Residue replacements in a nanobody against a bacterial thioredoxin-like protein

A methionine on a surface loop was the most distinctive residue of the site, with four of the binder's side chains gathered around it. It belonged to the target, a bacterial thioredoxin-like fold domain-containing protein, and the binder was a nanobody (VHH). All structures and effects on binding described here were computed, not measured.

Target sequence: MKIQVLGMGCAKCHSLEANVREAVAKMGISAEIEPVKDLQKIVGMGVMATPAIAIDGKVVSSGRMLSPSQIMELIKQNQQ

Starting nanobody: EVQLVESGGGLVKPGGSLRLSCAASGFPVSTRIMAWFRQAPGKEREFVSAIDRGGSTIYVDSVKGRFTISRDNAKNSLYLQMNSLRAEDTAVYYCAAMRIYRYTGDFTWYWGQGTLVTVSS

In silico complex, binder last:
């Protein structure tokens, strides 16, 4: 599972990344967590607002600051 | 006030062509990342193409070689030339201009109201 945190280095982007790491740790799952800051890549992925989260290349949250609990639910909905 | 008004949508047979236009007001098109998105019935809005301030372009793989994004700074307009149209290109097409929040660096899009493109026999 690959989780990308999409945003151009804003404070919300850093907080969201930390919440993703906390959620993954609490679930005890193996996931690659990648911050993506390149604007062309973010736009090419079809992001409607930053900060955003993508799971395995699919944008699953956009323009929202999510808690670790909300991210855990998002991961559950998008597990294979 | 930022406004984006799309035009040029219509009914076209598969293999045909259409050119979409987006008239912008309230800002010069050369100063923002401009994009086209589309939304097919019952589907989420999806990215089609973008052009940055320097003129570099991005396309979703499904339209590469068929669609061309361009802008005309003198007319303050954005265009999408759509060739070799397929039934799966049927959607409402939206012009979009990037809005960057200067203190946070977050972005969202300003949206037009859309123009309908129908590709059908």
């Amino acid at each position: 599972m690959k989780i990308q945190v999409l945003g151009m280095g804003c404070a919300k982007c850093h907080s969201l990344e930390a919440n993703v790491r906390e959620a993954v740790a609490k679930m005890g799952i193996s996931a690659e967590i990648e911050p993506v800051k390149d604007l062309q890549k973010i736009v090419g992925m079809g992001v409607m607002a930053t900060p955003a989260i993508a799971i395995d290349g699919k944008v699953v949250s956009s323009g929202r600051m999510l808690s670790p609990s909300q991210i855990m639910e998002l991961i559950k909905q998008n597990q294979q | 006030e930022v406004q984006l008004v799309e035009s040029g949508g219509g009914l076209v047979k598969p293999g045909g062509s259409l050119r979409l236009s987006c008239a912008a007001s309230g800002f010069p098109v050369s100063t923002r990342i401009m994009a086209w998105f589309r939304q097919a019935p019952g589907k989420e809005r999806e990215f089609v193409s973008a052009i940055d301030r320097g003129g570099s372009t991005i396309y979703v793989d499904s339209v590469k070689g068929r669609f061309t994004i361009s802008r005309d700074n003198a007319k303050n307009s954005l265009y999408l030339q759509m060739n070799s149209l397929r039934a799966e290109d049927t959607a409402v097409y939206y012009c979009a201009a990037m809005r960057i929040y200067r203190y946070t660096g977050d972005f969202t899009w300003y949206w037009g109201q859309g123009t309908l493109v129908t590709v059908s026999s």

Numbering is sequential along each chain and follows no antibody scheme. Initially, binder Phe37, Arg45, Trp109 and Trp111 surrounded that methionine, target Met48. The binder's third complementarity-determining region (CDR3) ran along the same loop, while CDR1 and CDR2 met the target helix bearing Leu39 and Gln40. Each mutant was made from, and compared with, the best design so far, called the baseline.

1. Predicted binding after F107W was weaker. In CDR3, Phe107 had nestled among target Met8, Leu39, Ile42, Val47 and Thr50, with its backbone hydrogen-bonded to Thr50. Tryptophan kept those bonds and reached target Val43 and Ala49, but lost Met8. The larger ring apparently fitted this hydrophobic patch less well despite its wider reach, and phenylalanine was retained.

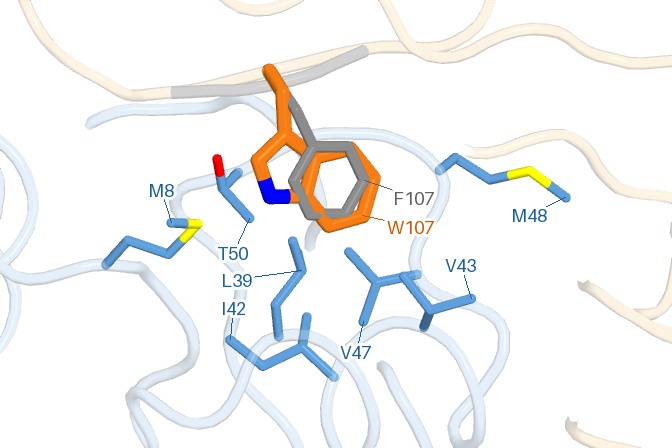
F107W, with the old side chain gray, the new one orange, and target residues including Met8, Leu39 and Thr50 blue. In every panel, a dashed line is a polar contact in that particular model; a bond that most other predictions lack is treated as absent in the text.

2. Per the model, binding after M98R and D106N moved far below the baseline. Both replacements lay in CDR3. Arg98 still rested against target Leu39, Asn106 added a hydrogen bond to the existing contact with target Thr50, and binder Thr108 gained contact with target Ala49. A charge beside leucine may have been costly, but the contacts alone did not explain the loss.

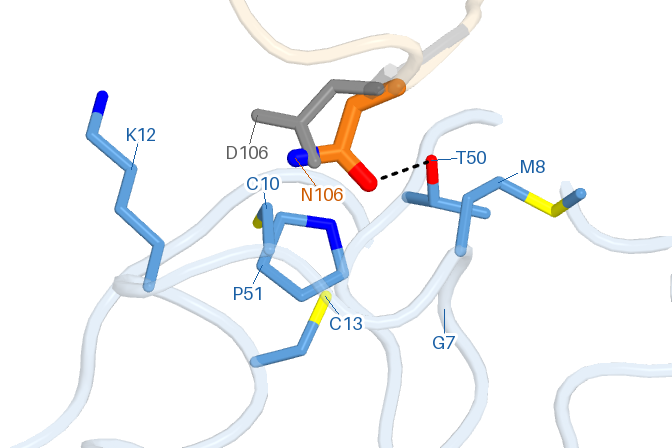
D106N beside target Cys10, Lys12 and Thr50.

3. The mutant carrying M98Q and T108V was predicted to engage the target much less strongly than the baseline did. Binder Met98 had touched target Leu39, and Thr108 had hydrogen-bonded to the backbone of target Met48. Glutamine made the first position more polar, and valine removed the hydroxyl from the second. No reliable arrangement of the complex emerged, leaving the new contacts unknown.

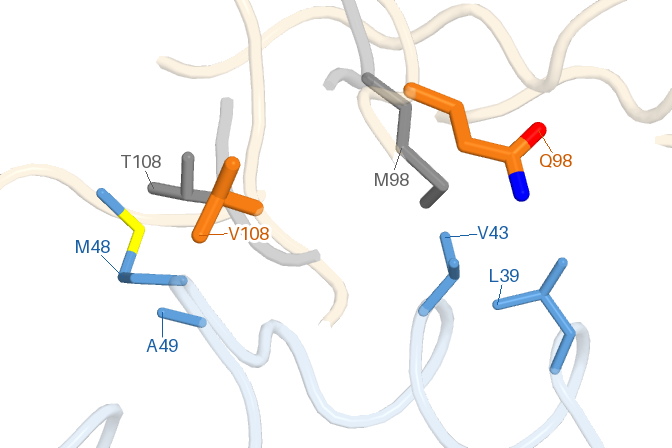
M98Q and T108V with target Leu39, Val43, Met48 and Ala49.

4. Computed binding after T108D was stronger, and this mutant became the baseline. Binder position 108 exchanged its hydrogen bond to the backbone of target Met48 for packing against target Ala49. A short acidic side chain seemed to suit this place beside the loop, although the exchange of contacts did not itself explain why.

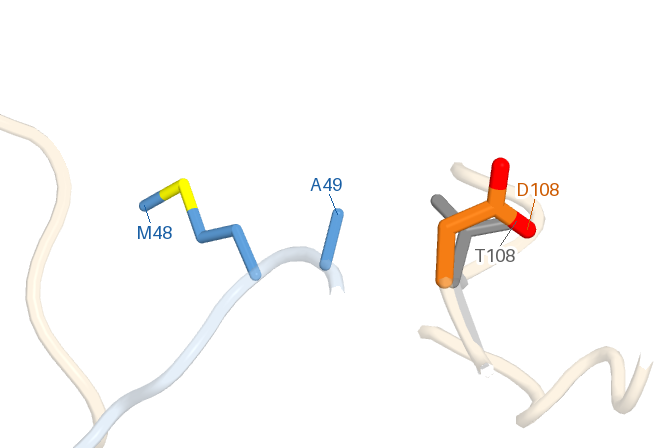
T108D next to target Met48 and Ala49.

5. In the model, D106G with D108R moved binding sharply downward. In the baseline, binder Asp106 lay against target Cys10 and Thr50 and formed a salt bridge with Lys12. Glycine lost that bridge and only grazed target Met8 and Thr50, while Arg108 stayed against Ala49. Removing one negative charge, reversing another and loosening the CDR3 backbone could each have contributed.

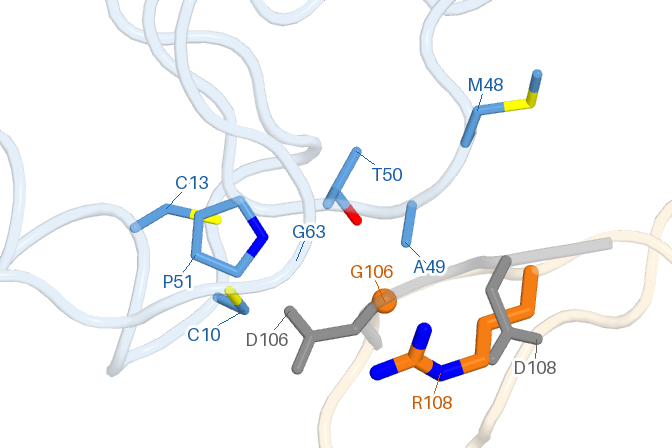
D106G and D108R with target Cys10, Met48, Ala49 and Thr50.

6. With D106H and D108I, the binder was expected to engage the target far less strongly than the baseline did. His106 kept contact with target Thr50 but not with Cys10 or Lys12. Ile108 remained against target Ala49, which binder Phe107 now also touched. The added packing apparently did not compensate for replacing both aspartates, whose separate contributions were unresolved.

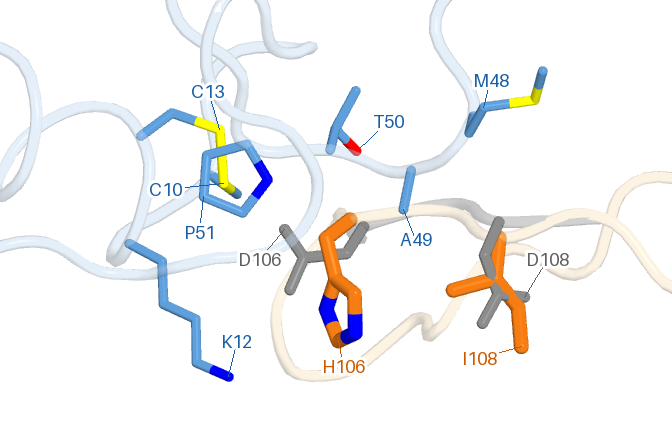
D106H and D108I near target Cys10, Lys12, Ala49 and Thr50.

7. Predicted binding after I33V and F107R was much weaker. Ile33 in CDR1 had leaned on target Leu39, part of the patch that also held binder Phe107. The mutant could not be placed on the target with confidence. Putting a charged arginine among nonpolar side chains was a plausible cause, though shortening residue 33 may also have mattered.

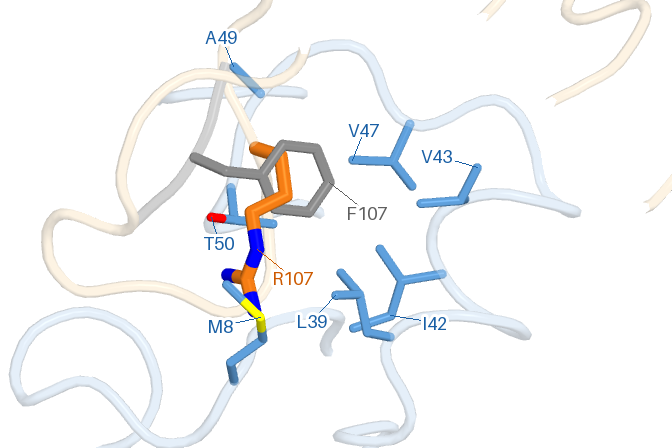
F107R laid onto the earlier design's pose, among target Met8, Leu39, Ile42 and Val47.

8. Per the model, binding after D106N alone moved neither appreciably up nor down, and the baseline kept Asp106. Asparagine gave up target Cys10 and the salt bridge to Lys12, but stayed against Thr50 and hydrogen-bonded to it. The bridge thus seemed dispensable when a similarly sized polar group found another partner. This also implicated M98R in mutant 2, although that design had threonine at position 108.

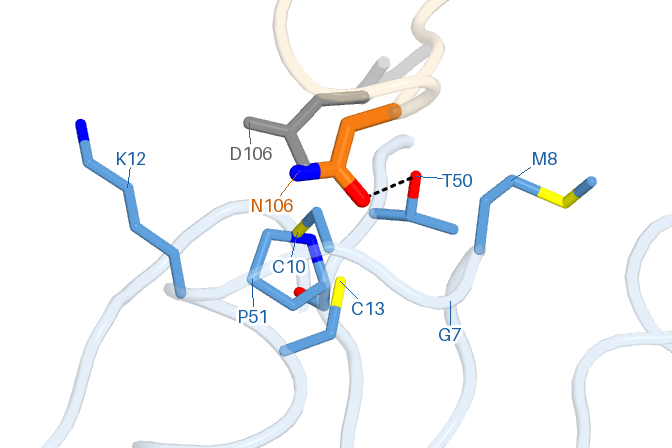
D106N with target Met8, Cys10, Lys12 and Thr50.

9. The mutant combining I33L and D108G engaged the target, in the model, far less strongly than the baseline did. Leu33 retained target Leu39 and added Val43, whereas Gly108 merely brushed Met48 and Ala49. Losing the aspartate's packing and making CDR3 more flexible may have outweighed the extra helix contact, but a poor fit of leucine could not be excluded.

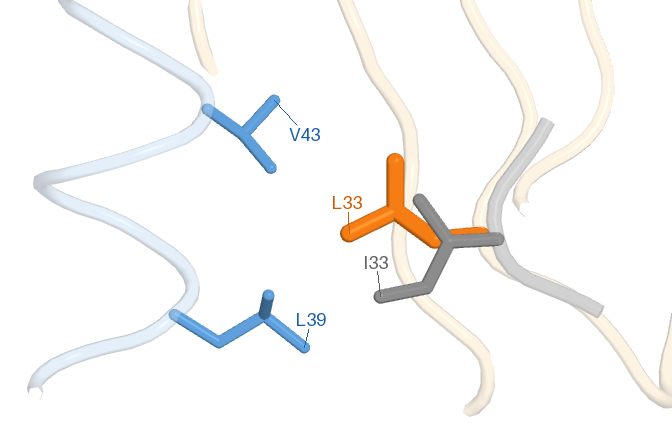
I33L beside target Leu39 and Val43.

10. Computed binding after A50I and F107L was far weaker. In CDR2, Ala50 had scarcely reached target Val43, whereas isoleucine pressed against both Leu39 and Val43. Leu107 kept target Leu39 and the bonds to Thr50, and gained Met48, but lost Met8, Ile42 and Val47. Binder Phe47, Asp106 and Asp108 also lost their packing against target Gly46, Thr50 and Ala49, respectively, suggesting a wider disturbance of the interface.

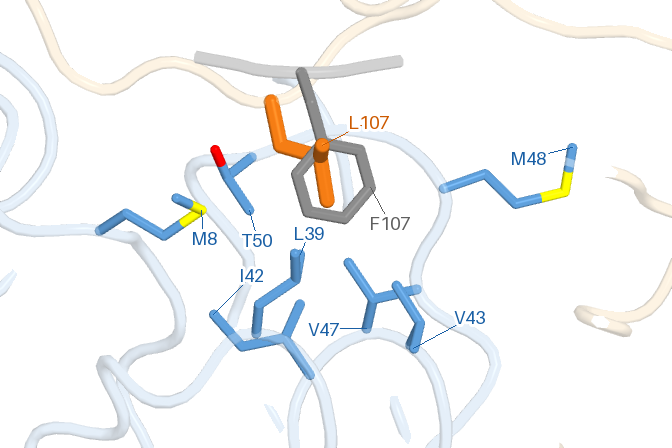
F107L among target Met8, Leu39, Ile42, Val47 and Met48.

11. Modelled binding after D108Y moved downward from the baseline. The aspartate had sat against target Ala49, but tyrosine, despite its size, made only glancing contact with Met48 and Ala49. The ring seemed to find no useful surface to offset the loss of the short, charged side chain.

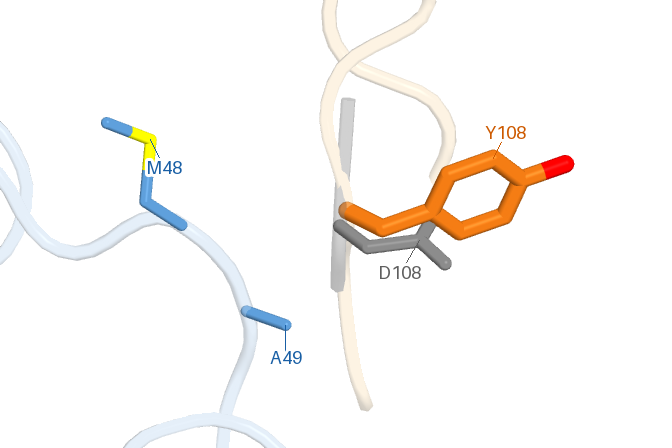
D108Y alongside target Met48 and Ala49.

12. The F107Q mutant was predicted to engage the target much less strongly than the baseline did. Glutamine preserved the backbone bonds to target Thr50 and still touched Met8, but lost Leu39, Ile42 and Val47. Binder Asp106 also drew away from Thr50. This single replacement suggested that backbone pairing was insufficient without a hydrophobic side chain covering the patch.

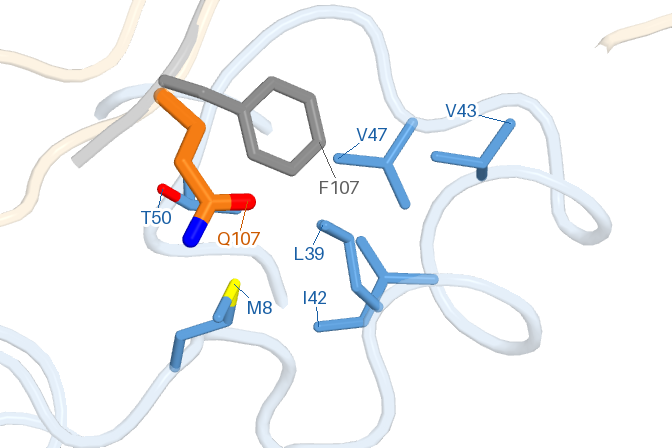
F107Q with target Met8, Leu39, Ile42, Val47 and Thr50.

13. Binding after D106V and F107L was computed to be much weaker. Val106 lost target Cys10 and the Lys12 salt bridge, and hardly reached Thr50. Leu107 retained only its packing and backbone bonds with target Thr50. As in mutant 10, leucine covered less of the patch than the aromatic ring had, although in both cases a second replacement obscured its individual cost.

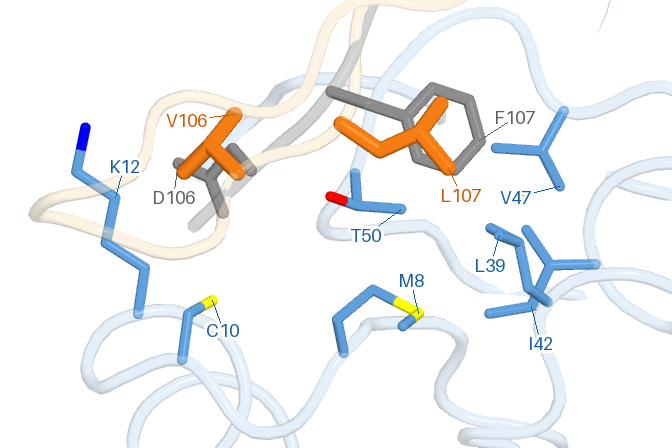
D106V and F107L near target Met8, Cys10, Lys12, Leu39 and Thr50.

14. According to the model, D106N with D108E shifted binding downward. Asn106 traded target Cys10 and Lys12 for hydrogen bonds to Thr50 and the Met8 backbone. Glu108 still met target Ala49, but binder Phe107 lost contact with Met8. Because D106N alone had been about neutral, glutamate was the likelier cause, implying that length mattered at position 108 even when charge was conserved.

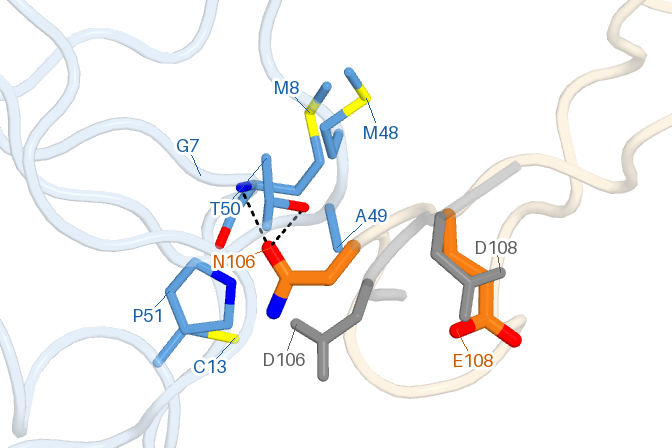
D106N and D108E with target Met8, Met48, Ala49 and Thr50.

15. The binder bearing D52Y and M98I was predicted to engage the target more strongly than the baseline did, and both replacements were carried forward. Asp52 in CDR2, initially hydrogen-bonded to target Gln40, had no persistent contact by this stage. Tyrosine bonded to the Gln40 backbone and lay against Gln40 and Val43, while Ile98 preserved contact with Leu39. Binder Ile33 gained target Val43, and binder Ile58 lost Gln40. A ring tipped with a hydroxyl plausibly suited this partly polar helix face, but neither replacement was tested alone.

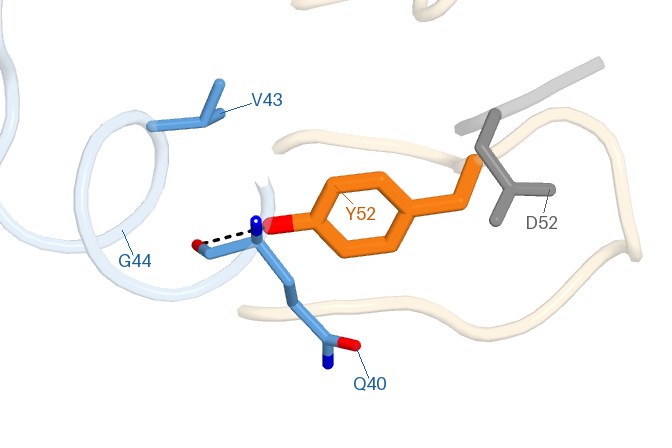
D52Y beside target Gln40, Val43 and Gly44.

16. Predicted binding after I58V and G105N was stronger, making this mutant the baseline. In CDR2, Val58 settled against target Gly44, which isoleucine had only skimmed. In CDR3, Asn105 turned glycine's faint contact with target Met8 into a hydrogen bond to its backbone. Closer packing on the helix, the new polar anchor, or both could have supplied the gain.

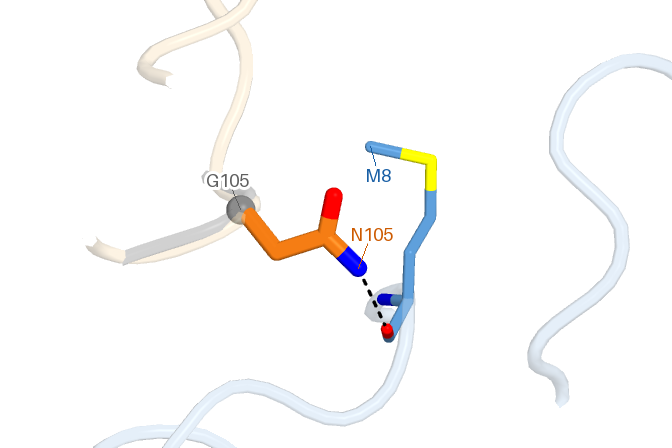
G105N next to target Met8.

17. Per the model, binding after I100Q and N105Y fell below the baseline. Ile100 in CDR3 had lightly touched target Met8 and Leu39, and glutamine kept only the marginal Leu39 contact. Tyr105 lost the hydrogen bond to the Met8 backbone and just grazed target Met8, Cys10 and Thr50. That lost bond offered the clearest explanation, although the two replacements were not separated.

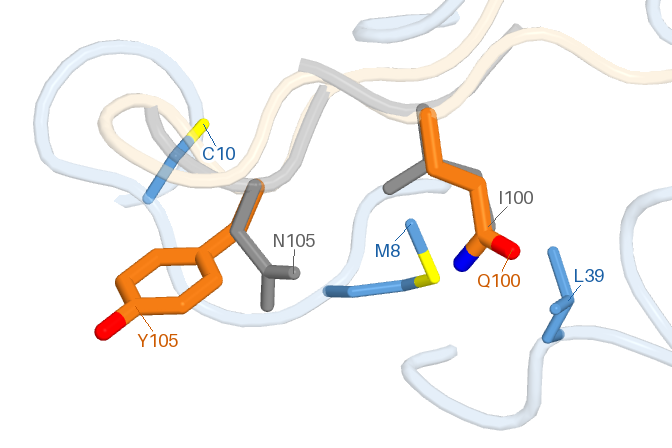
I100Q and N105Y with target Met8, Cys10 and Leu39.

18. The mutant with T104V and D108H was expected to engage the target less strongly than the baseline did. CDR3 position 104 remained at the fringe of target Cys10, while His108 left Ala49 and found no lasting partner. Binder Asn105 exchanged its hydrogen bond for packing against target Met8 and Gly9, and binder Ile100 closed on Leu39. Meanwhile, binder Asp106 and Phe107 lost target Cys10 and Val43, respectively, suggesting that the loop had settled less favorably.

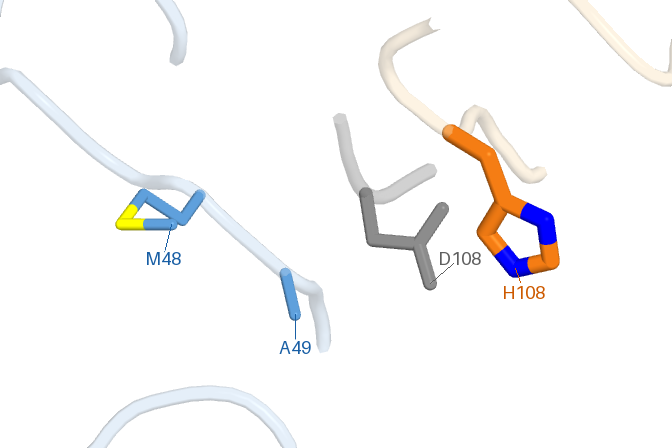
D108H near target Met48 and Ala49.

19. Modelled binding after D108F was far weaker, so aspartate was retained. Phenylalanine still rested on target Ala49, but binder Asp106 lost contact with target Cys10. As with tyrosine, an aromatic ring appeared a poor substitute for the small acid, although these modest contact changes did not account for the size of the loss.

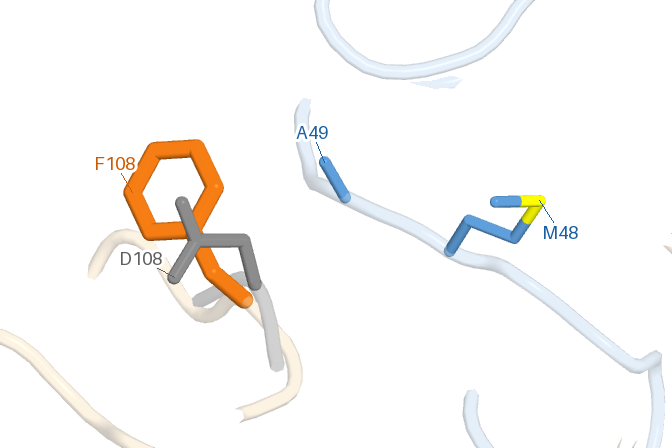
D108F beside target Met48 and Ala49.

The best design was mutant 16, which carried D52Y, I58V, M98I, G105N and T108D. Its predicted binding was far stronger than that of the starting nanobody, and its interface was modelled with confidence.

Final nanobody: EVQLVESGGGLVKPGGSLRLSCAASGFPVSTRIMAWFRQAPGKEREFVSAIYRGGSTVYVDSVKGRFTISRDNAKNSLYLQMNSLRAEDTAVYYCAAIRIYRYTNDFDWYWGQGTLVTVSS

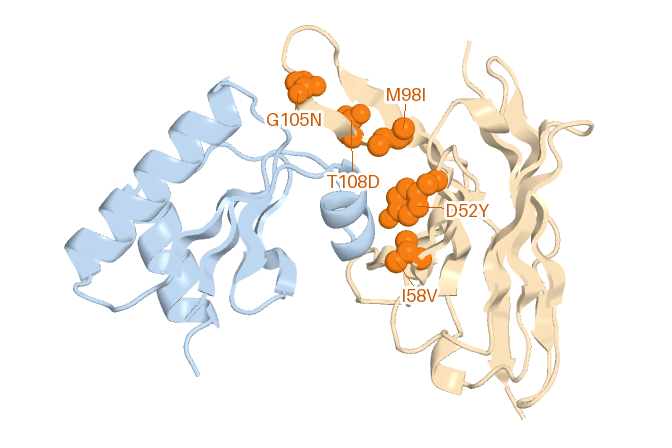
The whole final complex, with the target pale blue, the binder pale orange, and side chains that differ from the start as orange spheres.

Overall, the predictions favored a binder anchored by Phe107, with its ring on the hydrophobic patch of target Met8, Leu39, Ile42, Val43 and Val47 and its backbone paired with Thr50. Around it they favored short polar side chains: aspartate at 108 beside target Ala49, and aspartate or asparagine at 106, reaching Lys12 or Thr50, respectively. Paired replacements supported Tyr52 with Ile98 against the target helix, and Val58 against Gly44 with Asn105 at the Met8 backbone. Binder Ile33 supplied further nonpolar contact with the helix. Binder Phe37, Arg45, Trp109 and Trp111 still enclosed target Met48, although their tolerance of replacement was never tested.

The predictions disfavored a larger ring or a polar side chain at binder position 107, and aromatic residues at 108, where even glutamate appeared too long. Less certainly, because the evidence came from double mutants, they argued against leucine at 107, charged or polar residues at 98, and removing the aspartates at 106 and 108 together.